The target is a bacterial DUF4143 domain-containing protein.

Target sequence: MGASWEGFATQQVVAAIEARADECHFWATHAGAELDLLVVRGNRRRGFEIERTESPKTTKSMHIALEDLELDSLDVVHAGQHTFPLSERIRAVAISDITSALDPLG

Starting nanobody binder, numbered sequentially along the chain: EVQLVESGGGVVQPGGSLRLSCAASGFTFSSYPMYWYRQAAGIERELIASISRNGFALYVDSVKGRFTISRDNSENTMYLQMNSLRAEDTGLYYCARAKGRLVPLFPKPGEYAYYWGQGTLVTVSS

This is the structural model for those sequences.
């Protein structure tokens, strides 16, 4: 299978936050918690999940990532139409909203 | 046990194309980023491309626009399509998976331990 929707979405996120290649990380635990993209610059830590769904939901893996990686925030990029909060530090971000919803890390 | 097996190497003329494959077993392939490295004679292995578990790819400048990394998670296989090959692309090509849980998609040389395949030889000669 060639380029994927998830791969495209990840590329758009990296471009929008102006992340450098060496700031992008993958994270997974032996127990099965995982995060598609962690971007680290200095003490700023931002998590991204990429899901081809129109009905994003919070998961235990997201909460584990928030705590264990000490994330400032976690954005769930999805295929639906709207950007909205899922919980206190977790936001659903429509793929069409990436450039307006995501700011460069600074 | 983690196993990586490269294939698809061969002899081609400058300007030619090759497609390398990396068959993976012994781990959950779809959960890990994967890497292509190459090694010319007398030189340390160099990273040439990486791909995240969901298909986001990064390349060193010397191969951008000529090489395409891809993966098929349902077949546990990573690929490297190499076009417009040059003599300086000659070398032993390795696929790799890093040995850590928090791993950059574009690691600096020597910073991480890897599982390696045996390599597949690419020779570009006129």
């Amino acid at each position: 299978m060639g380029a994927s929707w998830e791969g495209f979405a990840t590329q758009q996120v990296v471009a929008a936050i102006e992340a450098r290649a060496d700031e992008c990380h993958f994270w997974a635990t032996h127990a099965g918690a995982e995060l598609d993209l962690l971007v680290v610059r200095g003490n700023r830590r931002r998590g991204f999940e990429i899901e081809r769904t129109e009905s994003p939901k919070t998961t235990k893996s997201m909460h584990i990532a928030l705590e264990d990686l000490e994330l400032d925030s976690l954005d769930v990029v999805h295929a639906g139409q709207h950007t909205f909060p899922l919980s206190e530090r977790i936001r659903a971000v429509a793929i069409s909203d990436i450039t307006s919803a995501l700011d460069p890390l600074g | 046990e983690v196993q990586l097996v490269e294939s698809g190497g061969g002899v081609v003329q400058p300007g030619g194309s090759l497609r390398l494959s990396c068959a993976a077993s012994g781990f959950t392939f779809s959960s890990y980023p994967m890497y292509w490295y190459r090694q010319a004679a007398g030189i340390e292995r160099e990273l040439i491309a990486s791909i995240s578990r969901n298909g986001f790819a990064l390349y060193v400048d010397s191969v951008k626009g000529r090489f395409t990394i891809s993966r098929d998670n349902s077949e546990n296989t990573m690929y490297l399509q190499m076009n417009s090959l040059r003599a300086e692309d000659t070398g032993l090509y390795y696929c790799a998976r890093a040995k850590g849980r928090l791993v950059p998609l574009f690691p600096k040389p020597g910073e991480y331990a890897y599982y390696w395949g045996q390599g597949t030889l690419v020779t570009v000669s006129s």

All structures and binding effects here are computed predictions, not measurements.

## Mutant 1: position 101

The binder's Arg101 lies against target Ala28, Thr29 and His30, with a backbone hydrogen bond to Ala28. Would the binder bind better or worse after mutating arginine 101 to valine?

Neither: predicted binding is similar, and the starting design stays. Valine loses Thr29 and His30 but keeps the packing and backbone bond with Ala28, suggesting that the long, charged side chain is dispensable.

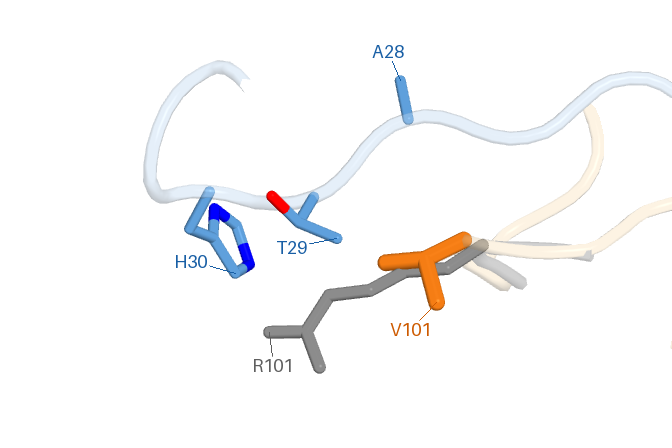
Arginine 101 to valine beside target Ala28, Thr29 and His30, with the old side chain gray, the new one orange and target residues blue. The close-ups each come from a single predicted structure, whose polar contacts are dashed; only those that persist from model to model count as bonds in the text.

## Mutant 2: positions 101 and 102

Next to Arg101, the binder's Leu102 rests on target His25 and Trp27. Does mutating arginine 101 to methionine and leucine 102 to glycine damage binding?

It does; predicted binding suffers greatly, and no reliable bound structure emerges. Since position 101 tolerates valine, glycine is the likelier culprit: it removes a hydrophobic side chain and may loosen the CDR3 loop.

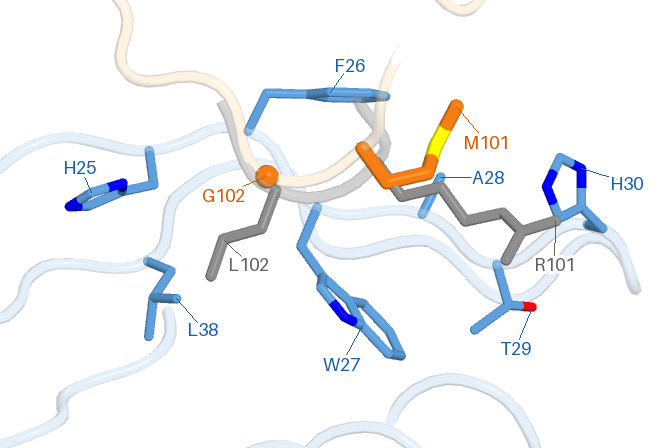
Arginine 101 to methionine and leucine 102 to glycine, with target His25 through His30.

## Mutant 3: positions 102 and 104

The binder's Leu102 and Pro104 both touch target His25. Is mutating leucine 102 to arginine and proline 104 to tyrosine likely to make the binder stickier?

No, likely far less sticky, and the new contacts are uncertain. Arginine may put charge where hydrophobic packing is needed, or tyrosine may be too bulky.

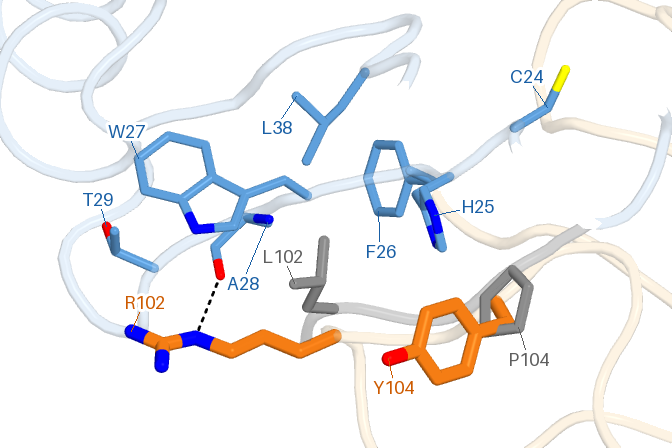
Leucine 102 to arginine and proline 104 to tyrosine, near target His25, Trp27 and Leu38.

## Mutant 4: positions 56 and 104

The binder's Phe56 sits on Thr10, Gln11 and Val14 of a target helix, while its Pro104 meets target His25. Would binding be better or worse after mutating phenylalanine 56 to tyrosine and proline 104 to tryptophan?

Much worse, the prediction suggests, with no dependable placement of the binder. Burying tyrosine's hydroxyl could be costly, as could fitting a large ring at 104.

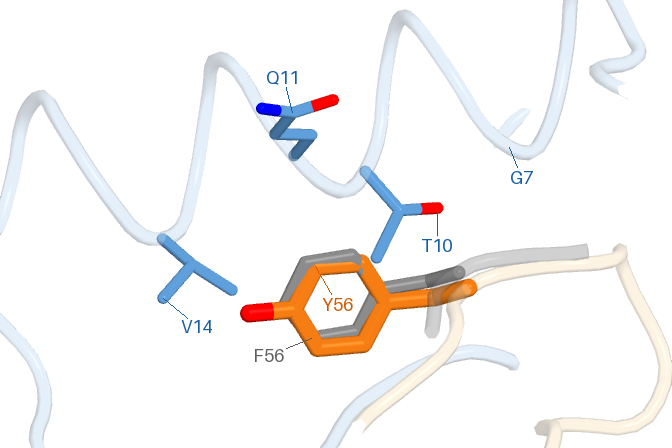
Phenylalanine 56 to tyrosine, with target Gly7, Thr10, Gln11 and Val14.

## Mutant 5: positions 53 and 101

The binder's Arg53 touches target Phe26 and forms salt bridges with Glu34 and Asp36; its Arg101 covers target Ala28 through His30. Does mutating arginine 53 to lysine and arginine 101 to tyrosine damage binding?

It doesn't; computed binding is stable, though neither mutation is kept. Lysine preserves the salt bridges, and tyrosine retains the old contacts while hydrogen bonding to target His30. Elsewhere, the binder gains some packing, but its Asn54 loses a hydrogen bond to target Thr10. These changes seem to balance.

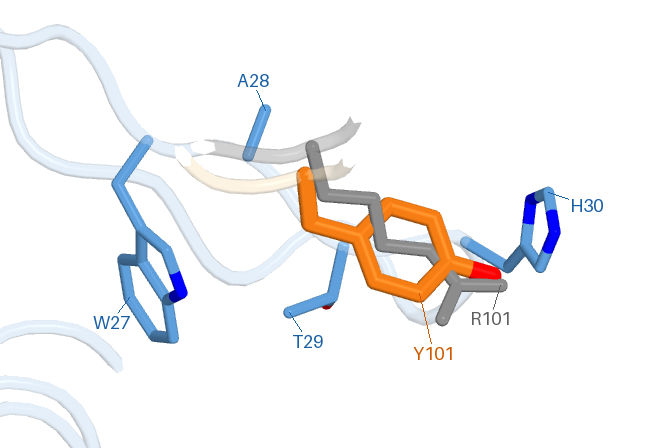
Arginine 101 to tyrosine, with target Trp27 through His30.

## Mutant 6: positions 32 and 56

The binder's Tyr32 only grazes target Phe26, whereas its Phe56 lies against the target helix. Is mutating tyrosine 32 to aspartate and phenylalanine 56 to histidine likely to make the binder stickier?

No, likely much less sticky, and the complex cannot be modelled reliably. A more polar ring may suit the helix poorly, although aspartate could also contribute.

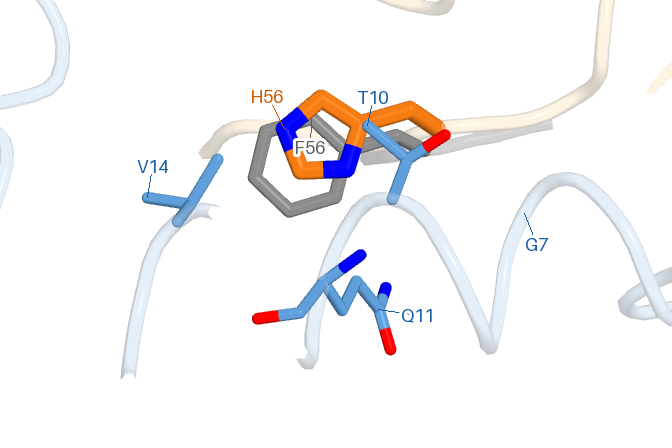
Phenylalanine 56 to histidine, with target Thr10, Gln11 and Val14.

## Mutant 7: positions 31 and 32

The binder's Ser31 and Tyr32 brush target Phe26, with Ser31 also skimming Glu34. Would binding be better or worse after mutating serine 31 to isoleucine and tyrosine 32 to leucine?

Neither, it should be similar, so the starting design remains. Both new residues lightly touch target Ala28, and isoleucine also grazes Thr29 and Glu34, while binder Arg101 loses its packing on Ala28. These CDR1 positions appear too peripheral for added hydrophobicity to help.

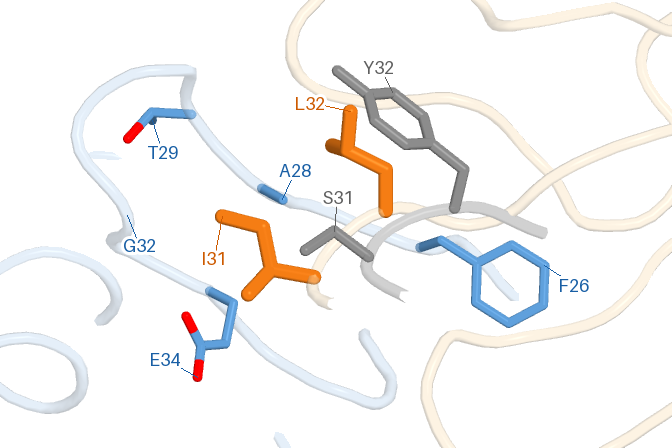
Serine 31 to isoleucine and tyrosine 32 to leucine, near target Phe26, Ala28, Thr29 and Glu34.

## Mutant 8: positions 54 and 56

The binder's Asn54 hydrogen bonds with target Ser4, Gly7 and Thr10 and touches Glu6, on the helix where binder Phe56 rests. Does mutating asparagine 54 to aspartate and phenylalanine 56 to glutamate damage binding?

It does; predicted binding suffers badly, leaving no trustworthy arrangement to inspect. Negative charges near target Glu6 may be repelled, and the aromatic ring is gone.

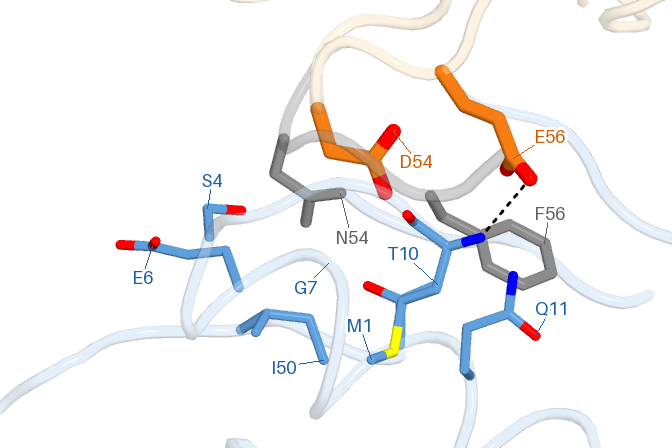
Asparagine 54 to aspartate and phenylalanine 56 to glutamate, with target Ser4, Glu6, Gly7, Thr10 and Gln11.

## Mutant 9: positions 54 and 106

The binder's Asn54 bonds to the start of that helix, and its Phe106 touches target Ala21. Is mutating asparagine 54 to tryptophan and phenylalanine 106 to asparagine likely to make the binder stickier?

No, likely less sticky, with the bound geometry unclear. Tryptophan may crowd a polar site, while asparagine at 106 gives up hydrophobic surface.

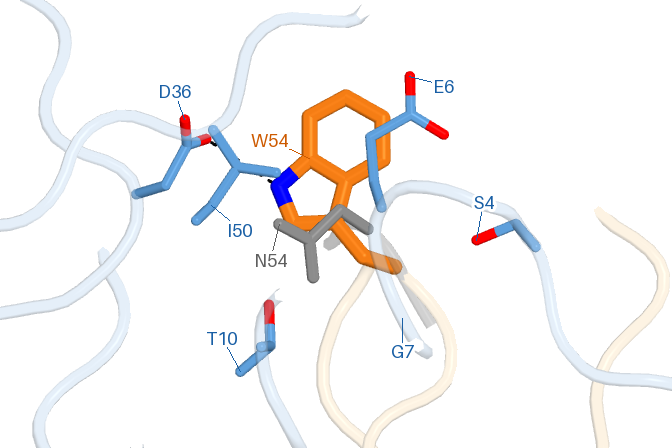
Asparagine 54 to tryptophan, with target Ser4, Glu6, Gly7 and Thr10.

## Mutant 10: positions 31 and 103

The binder's Val103 pairs backbone to backbone with target Phe26, which its Ser31 just reaches. Would binding be better or worse after mutating serine 31 to valine and valine 103 to phenylalanine?

Worse, by prediction, and the new contacts cannot be assigned. Position 31 accepts isoleucine in mutant 7, so suspicion falls on 103, where valine's branched side chain may favor the extended shape needed for strand pairing.

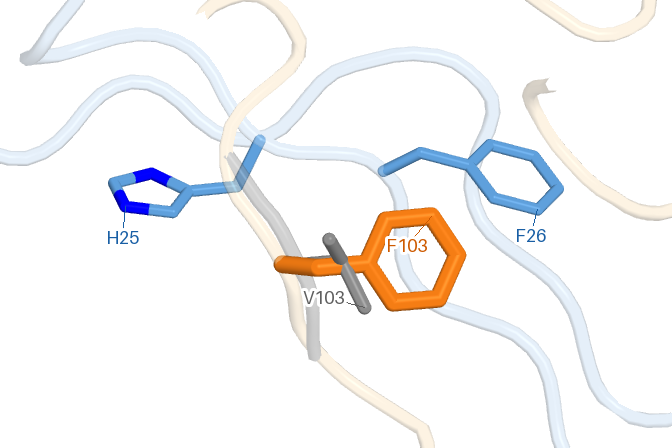
Valine 103 to phenylalanine, with target His25 and Phe26.

## Mutant 11: position 53

The binder's Arg53 meets target Phe26 and the acidic pair Glu34 and Asp36. Does mutating arginine 53 to tyrosine damage binding?

It does; this mutation alone sharply reduces predicted binding, and no convincing complex results. A rigid, bulky ring probably cannot present a hydrogen bond donor to the acids as slimmer polar side chains can.

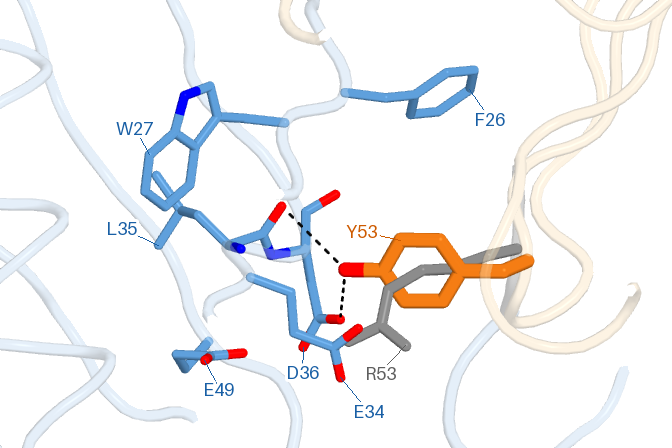
Arginine 53 to tyrosine, with target Phe26, Glu34 and Asp36.

## Mutant 12: positions 58 and 105

The binder's Leu58 touches target Ala21, and its Leu105 makes a backbone hydrogen bond with target Cys24. Is mutating leucine 58 to phenylalanine and leucine 105 to histidine likely to make the binder stickier?

No, likely far less sticky, and the binder's position is uncertain. Either ring might disturb the fit near the paired backbones. The starting design is still the best design so far.

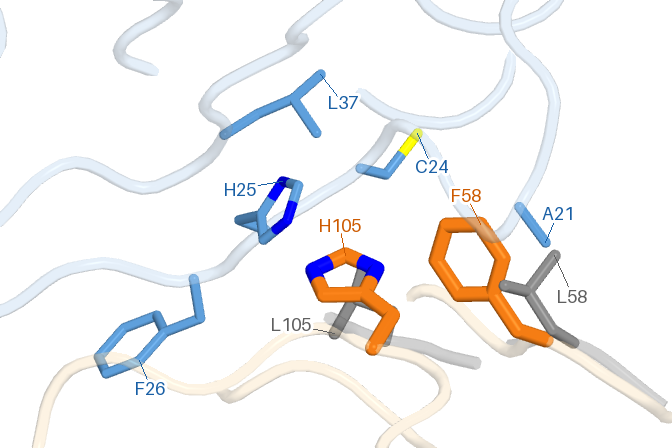
Leucine 58 to phenylalanine and leucine 105 to histidine, near target Ala21, Cys24 and Phe26.

## Mutant 13: position 112

The binder's Tyr112, in CDR3, makes no lasting contact with the target. Would binding be better or worse after mutating tyrosine 112 to leucine?

Better, according to the prediction, making this the best design so far. Leucine makes no lasting contact either, and binder Arg101 loses its packing against target Ala28. The contacts do not explain the gain.

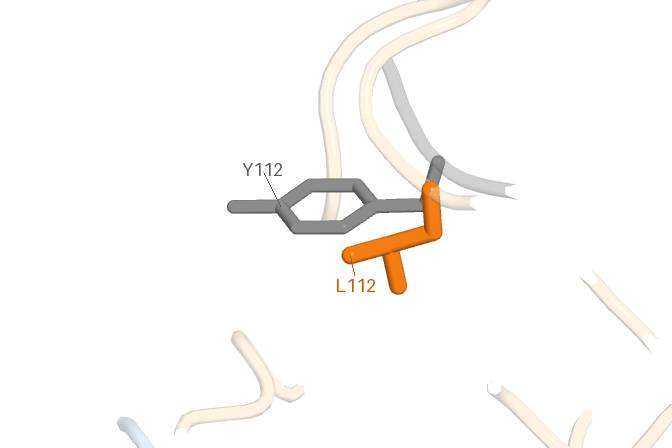
Tyrosine 112 to leucine, with no target residue close enough to show.

## Mutant 14: positions 102 and 114

The binder's Leu102 touches target His25 and Trp27, while its Tyr114 has no consistent target partner. With Leu112 retained, does mutating leucine 102 to phenylalanine and tyrosine 114 to phenylalanine damage binding?

It doesn't; predicted binding improves, and both mutations carry forward. Phe102 keeps the old contacts and reaches target Leu38 and Leu69, while Phe114 stays out of steady contact. Binder Arg101 regains packing on target Ala28 and hydrogen bonds to His30, though binder Arg53 leaves target Phe26. Fuller coverage of a hydrophobic patch by Phe102 is a plausible cause, but neither mutation is tested alone.

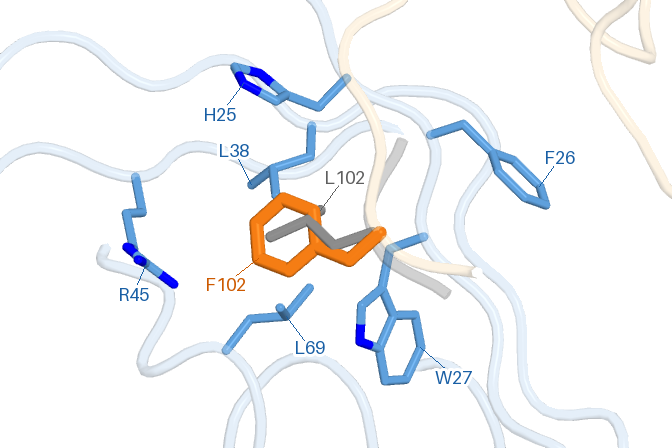
Leucine 102 to phenylalanine, with target His25, Trp27, Leu38 and Leu69.

## Mutant 15: positions 53 and 104

In the best design so far, Arg53 forms salt bridges with target Glu34 and Asp36, and Pro104 rests on target His25. Is mutating arginine 53 to asparagine and proline 104 to serine likely to make the binder stickier?

Yes, likely far stickier, and both mutations are kept. Asn53 hydrogen bonds to both acids and lies against target Phe26. Ser104 only skims target Asp22, Cys24 and His25, and binder Arg101 lets go of target Thr29 and His30. The acids apparently accept a compact neutral donor, while serine may let the loop settle along the target strand. Either mutation, or both, could drive the gain.

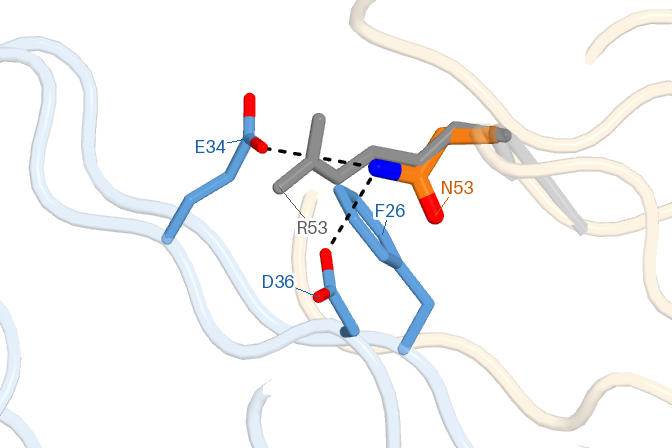
Arginine 53 to asparagine, with target Phe26, Glu34 and Asp36.

## Mutant 16: positions 56 and 101

The binder's Phe56 still covers target Thr10, Gln11 and Val14, while its Arg101 now holds only target Ala28. Would binding be better or worse after mutating phenylalanine 56 to leucine and arginine 101 to tryptophan?

Far worse, as computed, so both are dropped. Leucine touches the same helix residues, and tryptophan keeps Ala28 while adding packing and a hydrogen bond with target His30. Binder Phe102 loses target Leu69. These contacts hardly explain so large a fall, though leucine may cover the helix less fully, or tryptophan may displace its neighbor.

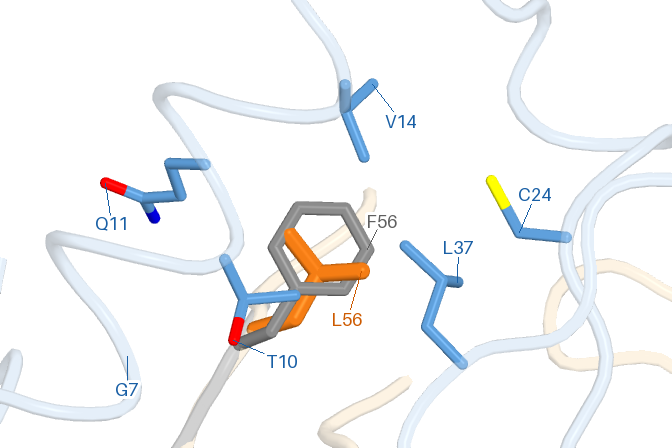
Phenylalanine 56 to leucine, with target Thr10, Gln11 and Val14.

## Mutant 17: positions 53 and 102

The binder's Asn53 meets target Phe26, Glu34 and Asp36, and its Phe102 meets target His25, Trp27, Leu38 and Leu69. Does mutating asparagine 53 to arginine and phenylalanine 102 to tyrosine damage binding?

It does; predicted binding suffers, and neither is kept. Arginine restores the salt bridges but loses Phe26. Tyrosine keeps the ring's packing and hydrogen bonds to target Arg45, while binder Arg101 recovers target Thr29 and His30. The added polar interactions may not repay the cost of stripping water from a charge or a hydroxyl.

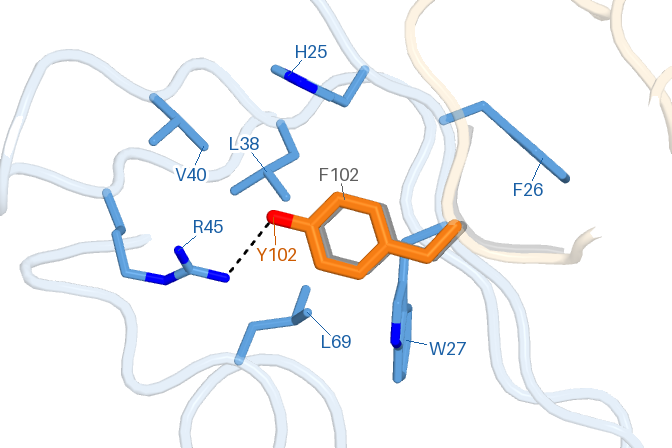
Phenylalanine 102 to tyrosine, with target His25, Trp27, Leu38, Arg45 and Leu69.

## What the predictions favor

The best design overall is mutant 15, predicted to bind far better than the start. It carries arginine 53 to asparagine, leucine 102 to phenylalanine, proline 104 to serine, tyrosine 112 to leucine and tyrosine 114 to phenylalanine.

Final sequence: EVQLVESGGGVVQPGGSLRLSCAASGFTFSSYPMYWYRQAAGIERELIASISNNGFALYVDSVKGRFTISRDNSENTMYLQMNSLRAEDTGLYYCARAKGRFVSLFPKPGELAFYWGQGTLVTVSS

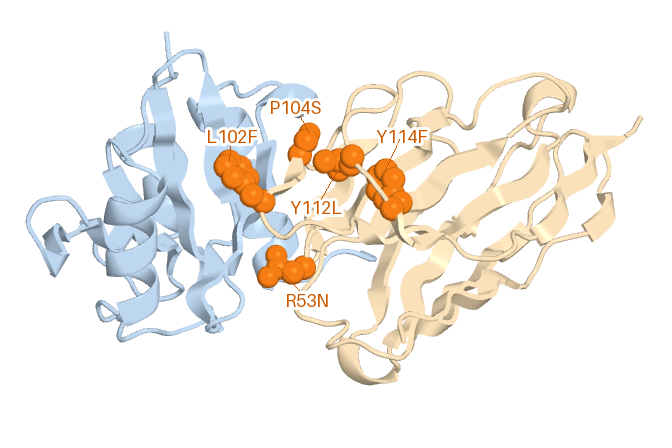
The final complex, with the target pale blue, the binder pale orange and side chains that differ from the start as orange spheres.

The predictions favor a CDR3 that runs along the target's strand, with binder positions 101, 103 and 105 making backbone hydrogen bonds to target Ala28, Phe26 and Cys24, respectively. The side chain at 101 has some freedom. The favored combination has a hydrophobic phenylalanine at 102, branched valine at 103, small serine at 104 and leucine at 105. Leucine at 112 also helps, without steady target contact.

In CDR2, they favor a compact polar donor at 53 facing target Glu34 and Asp36, with Asn54 hydrogen bonding to the target helix and Phe56 lying against it. Binder Pro33 on target Phe26, and binder Leu58 and Phe106 on target Ala21, complete the modelled interface.

The clearest thing to avoid is tyrosine at 53. Every mutant replacing Asn54 or Phe56 also loses predicted binding, as do those with glycine or arginine at 102 or aromatic rings at 103, 104 or 105. Those mutations all come in pairs, so their individual costs remain inferences.